Variants of a minibinder against a Sphingomonadaceae zinc-binding domain-containing protein

The starting design was a 70-residue minibinder that paired a short strand with a strand of its target, a zinc-binding domain-containing protein from Sphingomonadaceae. Its first and third helices also lay against the target. Every structure and binding effect described here was predicted by computation, not measured.

Target sequence: MQTRDGITHDHDRQTTSIFEAAHWGYTVKVECRCRRVGLFEPHGLWWKFHRKGWTDDFRDAVRCFYCTSCSKRYGRKVRPVSIETTRQPLRIKFPPPDEREWKKAVSRHRG

Starting design: NPLSKRDREIVTIILSEINMHIDGDAPVDEIERNLRSLIAELENPRARRIMERLAKDFLAFVRAFRAAEQ

The two are predicted to dock like this:
């Protein structure tokens, strides 16, 4: 098992879900075509998706966001074009998950 | 005056909240309370004034946008 404290890097690992981002400690970066970004703390973001029953795979999750600026400009929800992980530490923090439910999710992932 | 590191971090959080929103997010009053709390933590008064204006415009948009979805 590799250390995830920022000293050891796993360049071959690709994170594709909000759960994986939270588990490995990456910030979730959501970007619109207009270049505006949202930076999200992944544990609270995961919990929000989990509570709603939403799939958290990045390909699906991107459709659950909208860019405020573009949506205002065009009068309809404009979806971002990408979700990816980043090591940037500055992020929106939603309320954290219930600790018991988070531990259950981690156990299922490893098992 | 350039912003302190602390104020820059707070501004980045506020801007991320304003820039990208999730469908069916928290009630508007809860979003407003969170934004007011973050803005109150800003030490630079000009940054506070700018963020207050942006938050006001954002909240007005969210209220109108959610109403139109009826």
């Amino acid at each position: 098992m590799q250390t995830r404290d920022g000293i050891t890097h796993d360049h071959d690992r690709q994170t594709t879900s909000i759960f994986e981002a939270a588990h490995w400690g990456y910030t979730v970066k959501v970007e619109c075509r207009c270049r505006r970004v949202g930076l999200f703390e992944p544990h609270g973001l995961w919990w929000k998706f989990h509570r709603k029953g939403w799939t958290d795979d990045f390909r699906d999750a991107v459709r659950c966001f909208y860019c405020t600026s573009c949506s205002k400009r065009y009068g309809r929800k404009v979806r971002p074009v990408s979700i990816e992980t980043t090591r940037q530490p500055l992020r929106i923090k939603f309320p954290p998950p219930d600790e018991r439910e988070w531990k259950k999710a981690v156990s299922r992932h490893r098992g | 005056n350039p912003l302190s590191k602390r104020d820059r971090e707070i501004v980045t959080i506020i801007l991320s909240e304003i820039n990208m929103h999730i469908d069916g997010d928290a009630p508007v009053d809860e979003i407003e309370r969170n934004l007011r709390s973050l803005i109150a933590e800003l030490e630079n008064p000009r940054a506070r004034r700018i963020m207050e204006r942006l938050a006001k415009d954002f909240l007005a948009f969210v209220r109108a946008f959610r109403a139109a979805e009826q």

Binder residues 19 to 23 formed backbone hydrogen bonds with target Thr68, Tyr66 and Cys64. Each mutant was made from, and compared with, the baseline, meaning the best design so far. Replacements were always in the binder.

The first mutant had phenylalanine in place of His21, which paired with target Tyr66, and alanine in place of Ile22, which lay against target Lys48, Trp54, Phe65 and Phe94. Much predicted affinity was lost as a result. No reliable binding mode emerged, perhaps because alanine left that largely aromatic pocket empty.

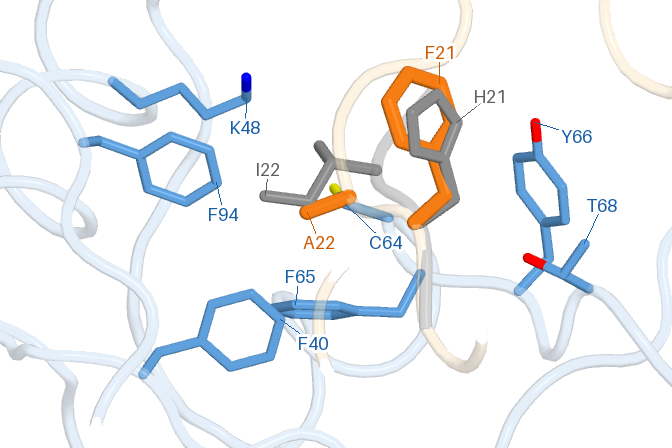
Phe21 and Ala22 near target Phe65, Tyr66 and Phe94, with old side chains gray, new ones orange and target residues blue. Only one of the repeated predictions is pictured each time, with dashes for its possible hydrogen bonds; the text goes by what most predictions agree on, which may be fewer bonds.

Valine was put in place of Asn19, which hydrogen-bonded to the backbone of target Val37, and phenylalanine in place of loop residue Asp23, salt-bridged to target Lys77 and Arg79. This mutant was predicted to bind far less tightly. Its placement was uncertain, and neither nonpolar side chain could have supplied those polar interactions.

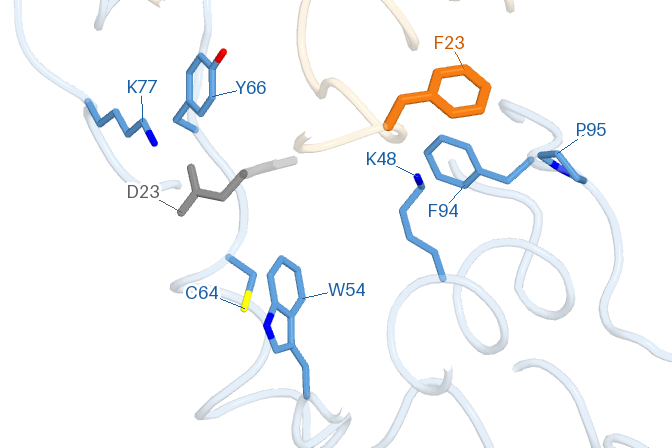
Phe23, laid onto the earlier design's pose, near target Trp54, Cys64 and Lys77.

Phenylalanine in place of the salt-bridging Asp23 was next combined with valine in place of His21, beside target Tyr66. The change seemed to hurt modelled binding. Again no dependable pose formed, with the missing carboxylate a plausible cause.

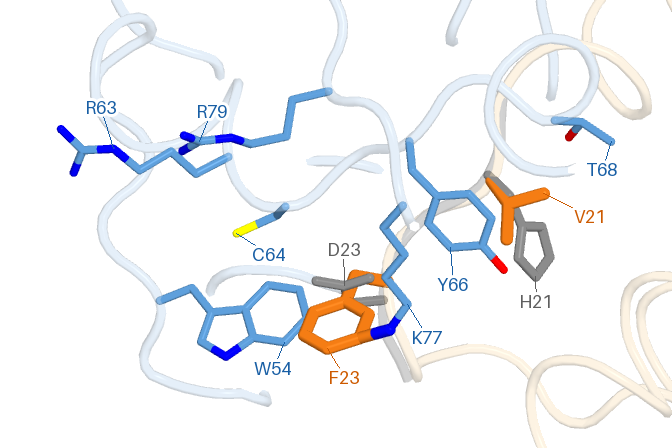
Val21 and Phe23 near target Tyr66, Lys77 and Arg79.

Isoleucine went in place of first-helix Glu17, which grazed target Ile92, and leucine in place of third-helix Val62, which had no lasting target contact. Predicted engagement improved, and both were carried forward. Ile17 made no consistent contact and Leu62 only brushed target Tyr66, so the interface did not explain the gain.

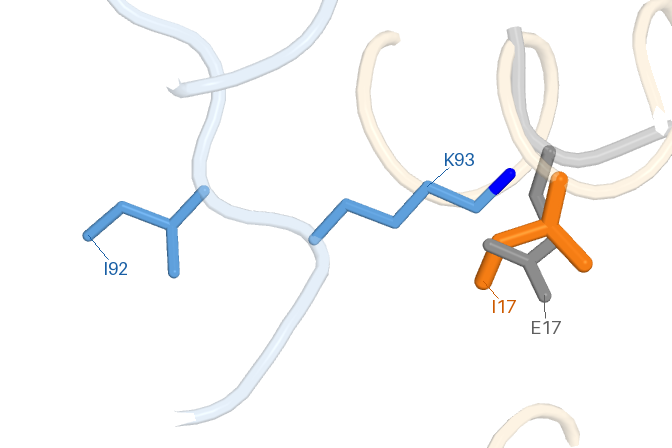
Ile17 near target Ile92 and Lys93.

Another mutant had glutamate in place of Asp23, the partner of target Lys77 and Arg79, and proline in place of Phe61, which rested on target Thr68, Ser71 and Lys72. A large loss of computed affinity resulted. Glu23 kept both salt bridges, but Pro61 left the target, and binder Phe58 and Phe65 lost packing. Proline probably distorted the third helix.

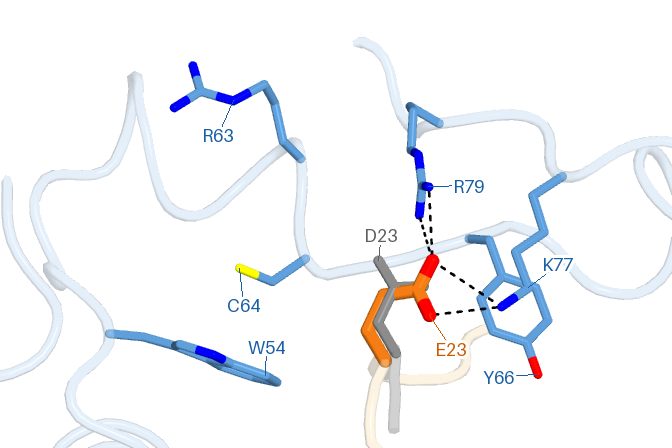
Glu23 near target Cys64, Lys77 and Arg79.

Isoleucine was tried in place of strand residue Met20, which reached target Val30, Glu31, Phe40, Phe65, Cys67 and Pro80. With it, the binder was predicted to bind more tightly, and this became the baseline. Ile20 gave up target Glu31 and Pro80 but met Val37 and Gly38. Its beta-branched side chain may have steadied the strand while still filling the hydrophobic pocket.

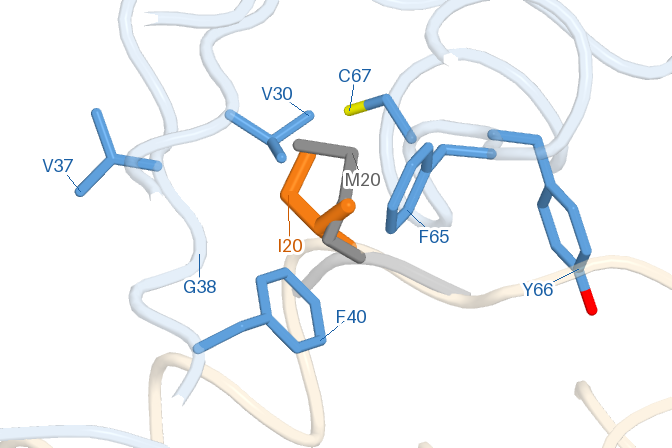
Ile20 among target Val30, Val37, Phe40 and Phe65.

Leucine was put in place of Phe61, whose ring covered target Thr68, Ser71 and Lys72. This seemed to hurt predicted binding greatly. Leu61 no longer reached target Ser71, suggesting that this surface needed a broad ring.

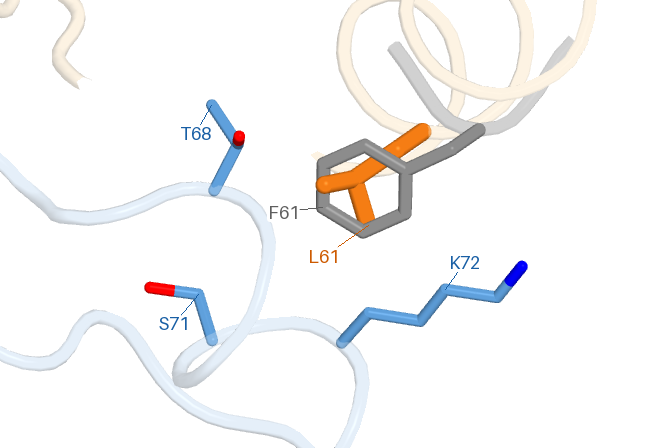
Leu61 near target Thr68, Ser71 and Lys72.

Further along that helix came leucine in place of binder Phe65, which touched target Tyr66, Ser71, Arg76 and Lys77, and serine in place of Glu69, salt-bridged to the same lysine. Modelled engagement fell below the baseline. Leu65 retained only target Tyr66 and Ser69 held no contact, so lost packing, lost charge pairing or both may have mattered.

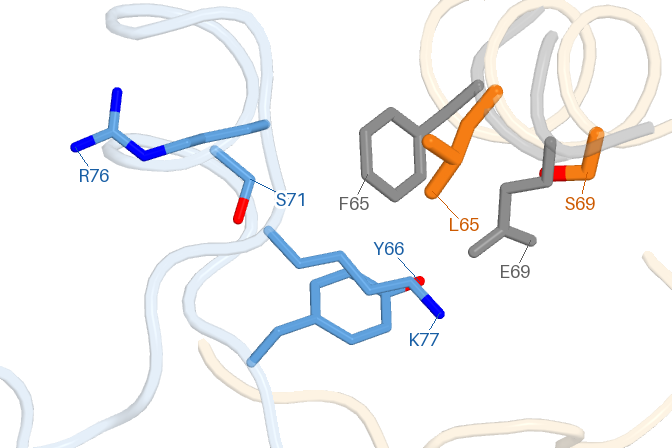
Leu65 and Ser69 near target Tyr66, Arg76 and Lys77.

Asparagine went in place of first-helix Ile18, whose backbone hydrogen-bonded to target Thr68. Predicted affinity dropped sharply as a result. That bond survived, leaving the loss unexplained by contacts; isoleucine may have supported the binder's own core.

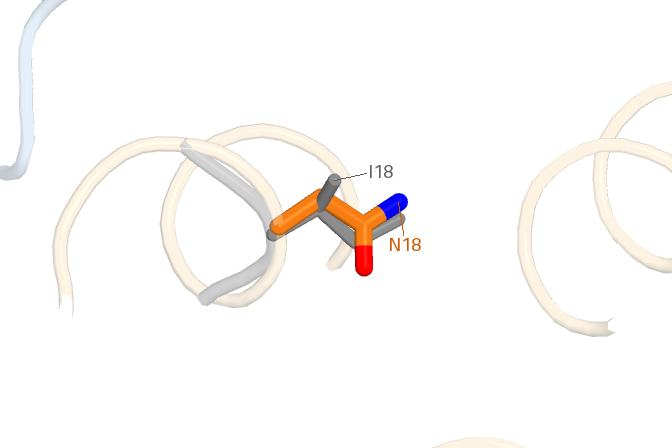
Asn18, with no target residue close enough to draw.

The next mutant had valine in place of Ile22, in the pocket by target Trp54, and tyrosine in place of binder Phe65, against target Tyr66, Ser71, Arg76 and Lys77. It was expected to bind much less tightly. Val22 kept the pocket contacts and added target Phe40, whereas Tyr65 retained only target Lys77, and binder Asp25 lost its salt bridge to target Lys48. The added hydroxyl may have displaced the ring, although valine could also have contributed.

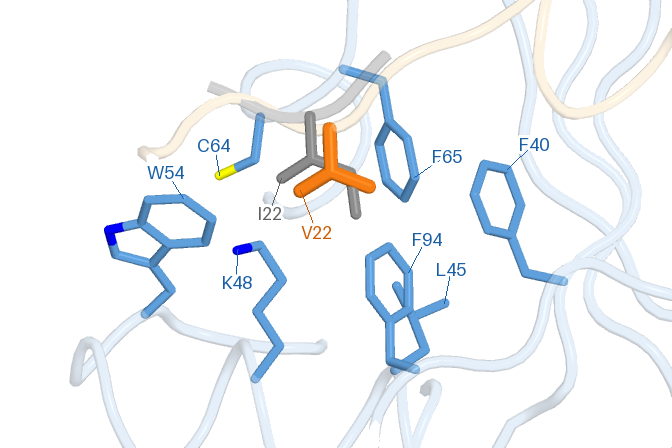
Val22 among target Phe40, Trp54, Phe65 and Phe94.

Glutamine in place of His21, which touched target Tyr66 and Thr68, was paired with leucine in place of Ile22, in the Trp54 pocket of the target. The change seemed to help predicted binding, and both replacements entered the baseline. Gln21 preserved the strand pairing, while Leu22 additionally reached target Phe49 and Cys64. Better pocket filling was a plausible reason, but neither replacement was tested alone.

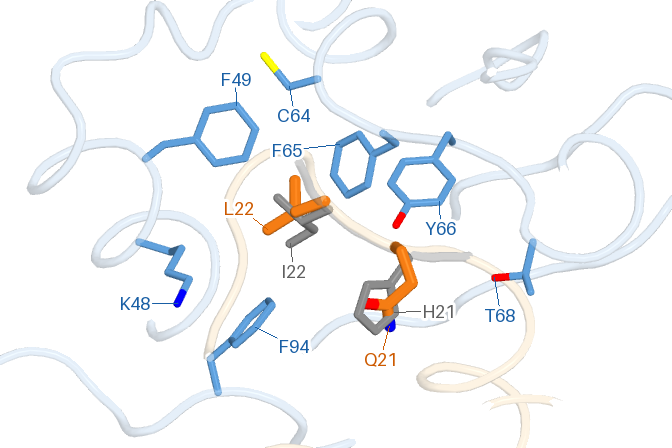
Gln21 and Leu22 near target Phe49, Cys64 and Tyr66.

Aspartate was then put in place of Asn19, which touched target Arg36 and bonded to its neighbour Val37, and histidine in place of Gln21, opposite target Tyr66. Computed engagement was greatly reduced. Asp19 gained a salt bridge to target Arg36 but lost the Val37 bond, while His21 kept the pairing. The site may have needed asparagine's hydrogen-bond donor, though histidine's share was unresolved.

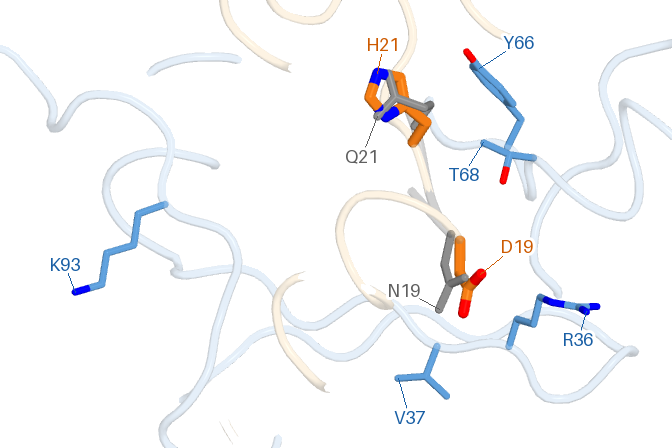
Asp19 and His21 near target Arg36, Val37 and Tyr66.

Glutamine went in place of Leu62, which only skimmed target Tyr66. Predicted affinity was neither appreciably gained nor lost, and leucine stayed. Gln62 hydrogen-bonded to that tyrosine, perhaps only repaying the cost of shedding water.

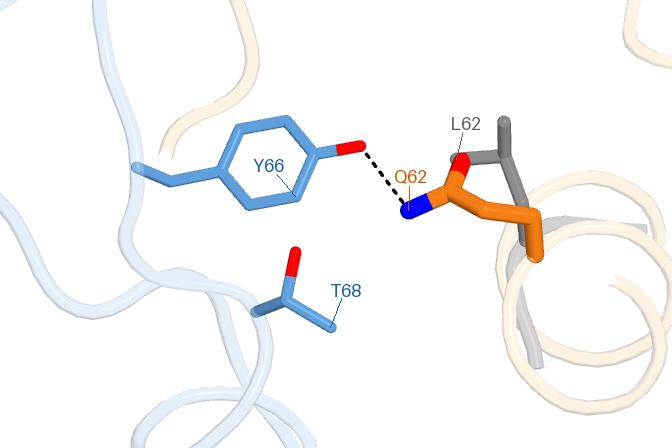
Gln62 near target Tyr66 and Thr68.

Glutamate was tried in place of Ile20, which sat among target Val30, Val37, Phe40 and Phe65. With it, the binder was predicted to bind far less tightly. No credible pose remained, probably because burying a charge in this nonpolar pocket was too costly.

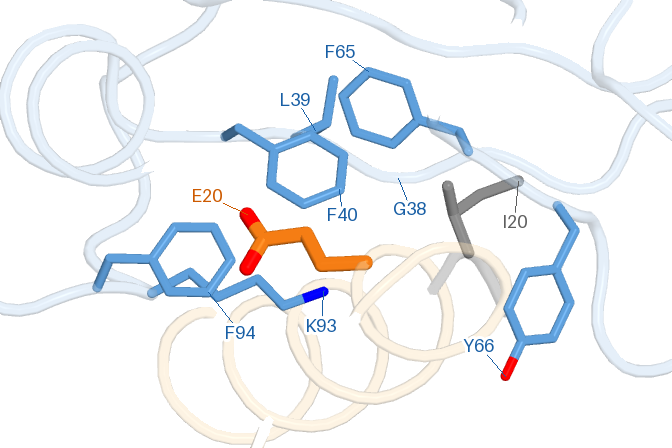
Glu20, laid onto the earlier design's pose, near target Gly38, Phe40 and Phe65.

Another strand mutant had phenylalanine in place of Gln21, beside target Tyr66, and isoleucine in place of Leu22, whose pocket included target Phe49 and Cys64. This seemed to hurt modelled binding badly. Phe21 kept the pairing, but Ile22 missed both those pocket residues, and binder Asp23 lost its salt bridge to target Arg79. Poorer filling or a shifted loop could have been responsible.

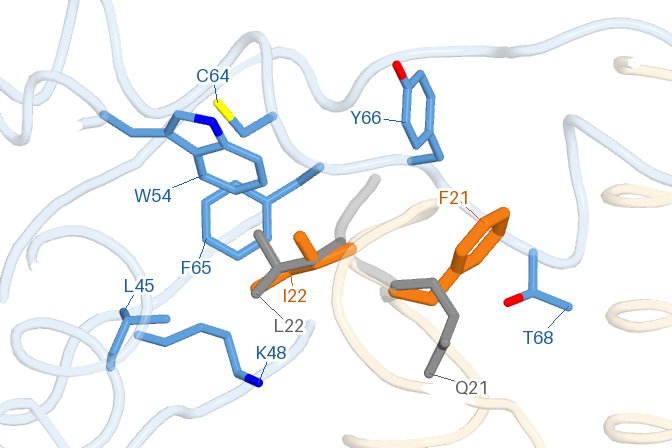
Phe21 and Ile22 near target Trp54, Phe65 and Tyr66.

Threonine was put in place of Asn19, the partner of target Val37, and asparagine in place of third-helix Phe58, which leaned on target Thr68. Predicted engagement fell far below the baseline. Thr19 lacked the bond to Val37, and Asn58 scarcely reached Thr68. Either loss might have accounted for the decline.

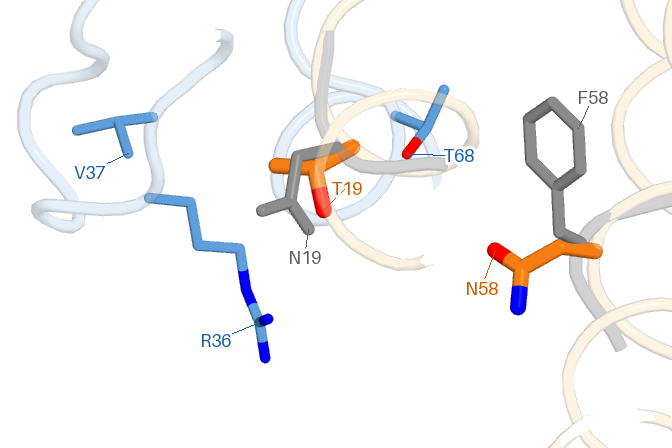
Thr19 and Asn58 near target Arg36, Val37 and Thr68.

Tyrosines went in place of Ser16, which touched target Gly38 and bonded to the backbone of target Leu39, and Phe61, on target Thr68, Ser71 and Lys72. Little computed affinity was gained or lost, and the baseline stood. Tyr16 traded the hydrogen bond for wider packing that included target Arg91 and Ile92, while Tyr61 lost Ser71. The replacements may have been neutral or have offset each other.

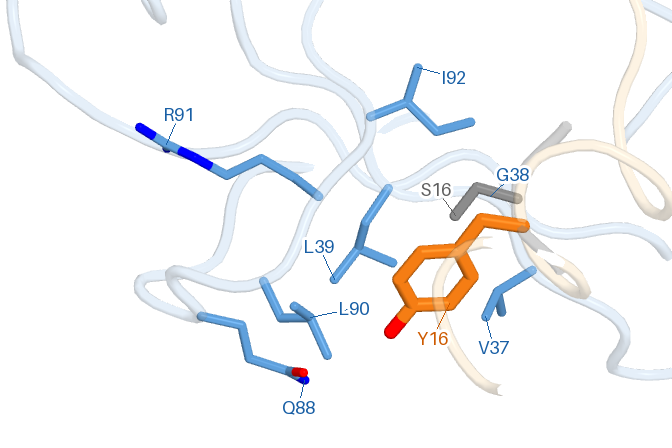
Tyr16 near target Leu39, Arg91 and Ile92.

Leucines were put in place of Phe61, on that same patch, and binder Phe65, against target Tyr66, Arg76 and Lys77. With them, the binder was predicted to bind less tightly. Leu61 lost target Ser71 and Leu65 merely grazed target Tyr66, again suggesting a need for rings. The contacts did not explain why the drop was milder than for Leu61 alone on an earlier baseline.

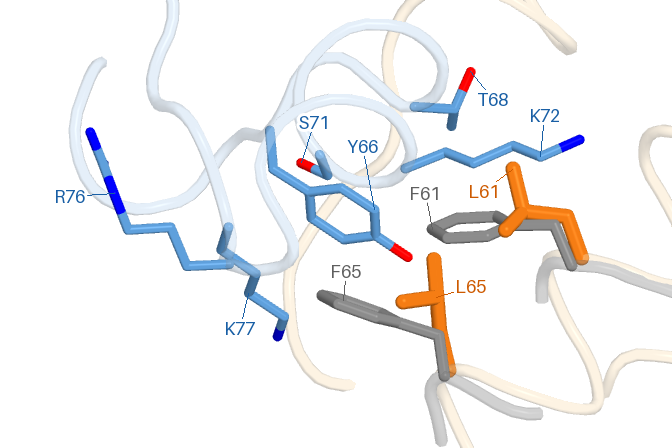
Leu61 and Leu65 near target Tyr66, Ser71 and Arg76.

The best design carried Ile17, Ile20, Gln21, Leu22 and Leu62. It was predicted to bind far better than the starting design, through a confidently modelled interface.

Final design: NPLSKRDREIVTIILSIINIQLDGDAPVDEIERNLRSLIAELENPRARRIMERLAKDFLAFLRAFRAAEQ

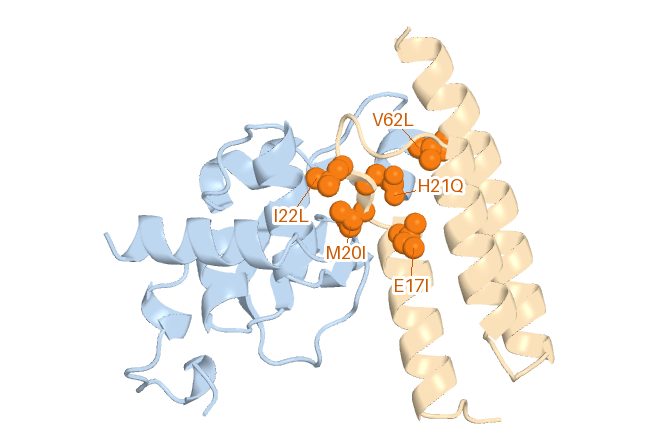
The final complex, with the target pale blue, the binder pale orange and side chains that differ from the start as orange spheres.

Overall, the predictions favored a binder strand paired with the target and anchored by hydrophobic side chains, with isoleucine at position 20 and leucine at 22 beside glutamine at 21. Around it they favored asparagine at 19 for the backbone of target Val37, and an acid at 23 for target Lys77 and Arg79. They also favored keeping isoleucine at 18 and phenylalanines at 58, 61 and 65, with glutamate at 69, although among these only 18 and 61 were tested singly. Position 62 accepted leucine or glutamine. The choices to avoid were a charge at 20, asparagine at 18 and leucine at 61 and, judging from paired replacements, small side chains at 22, phenylalanine at 23 and proline in the third helix.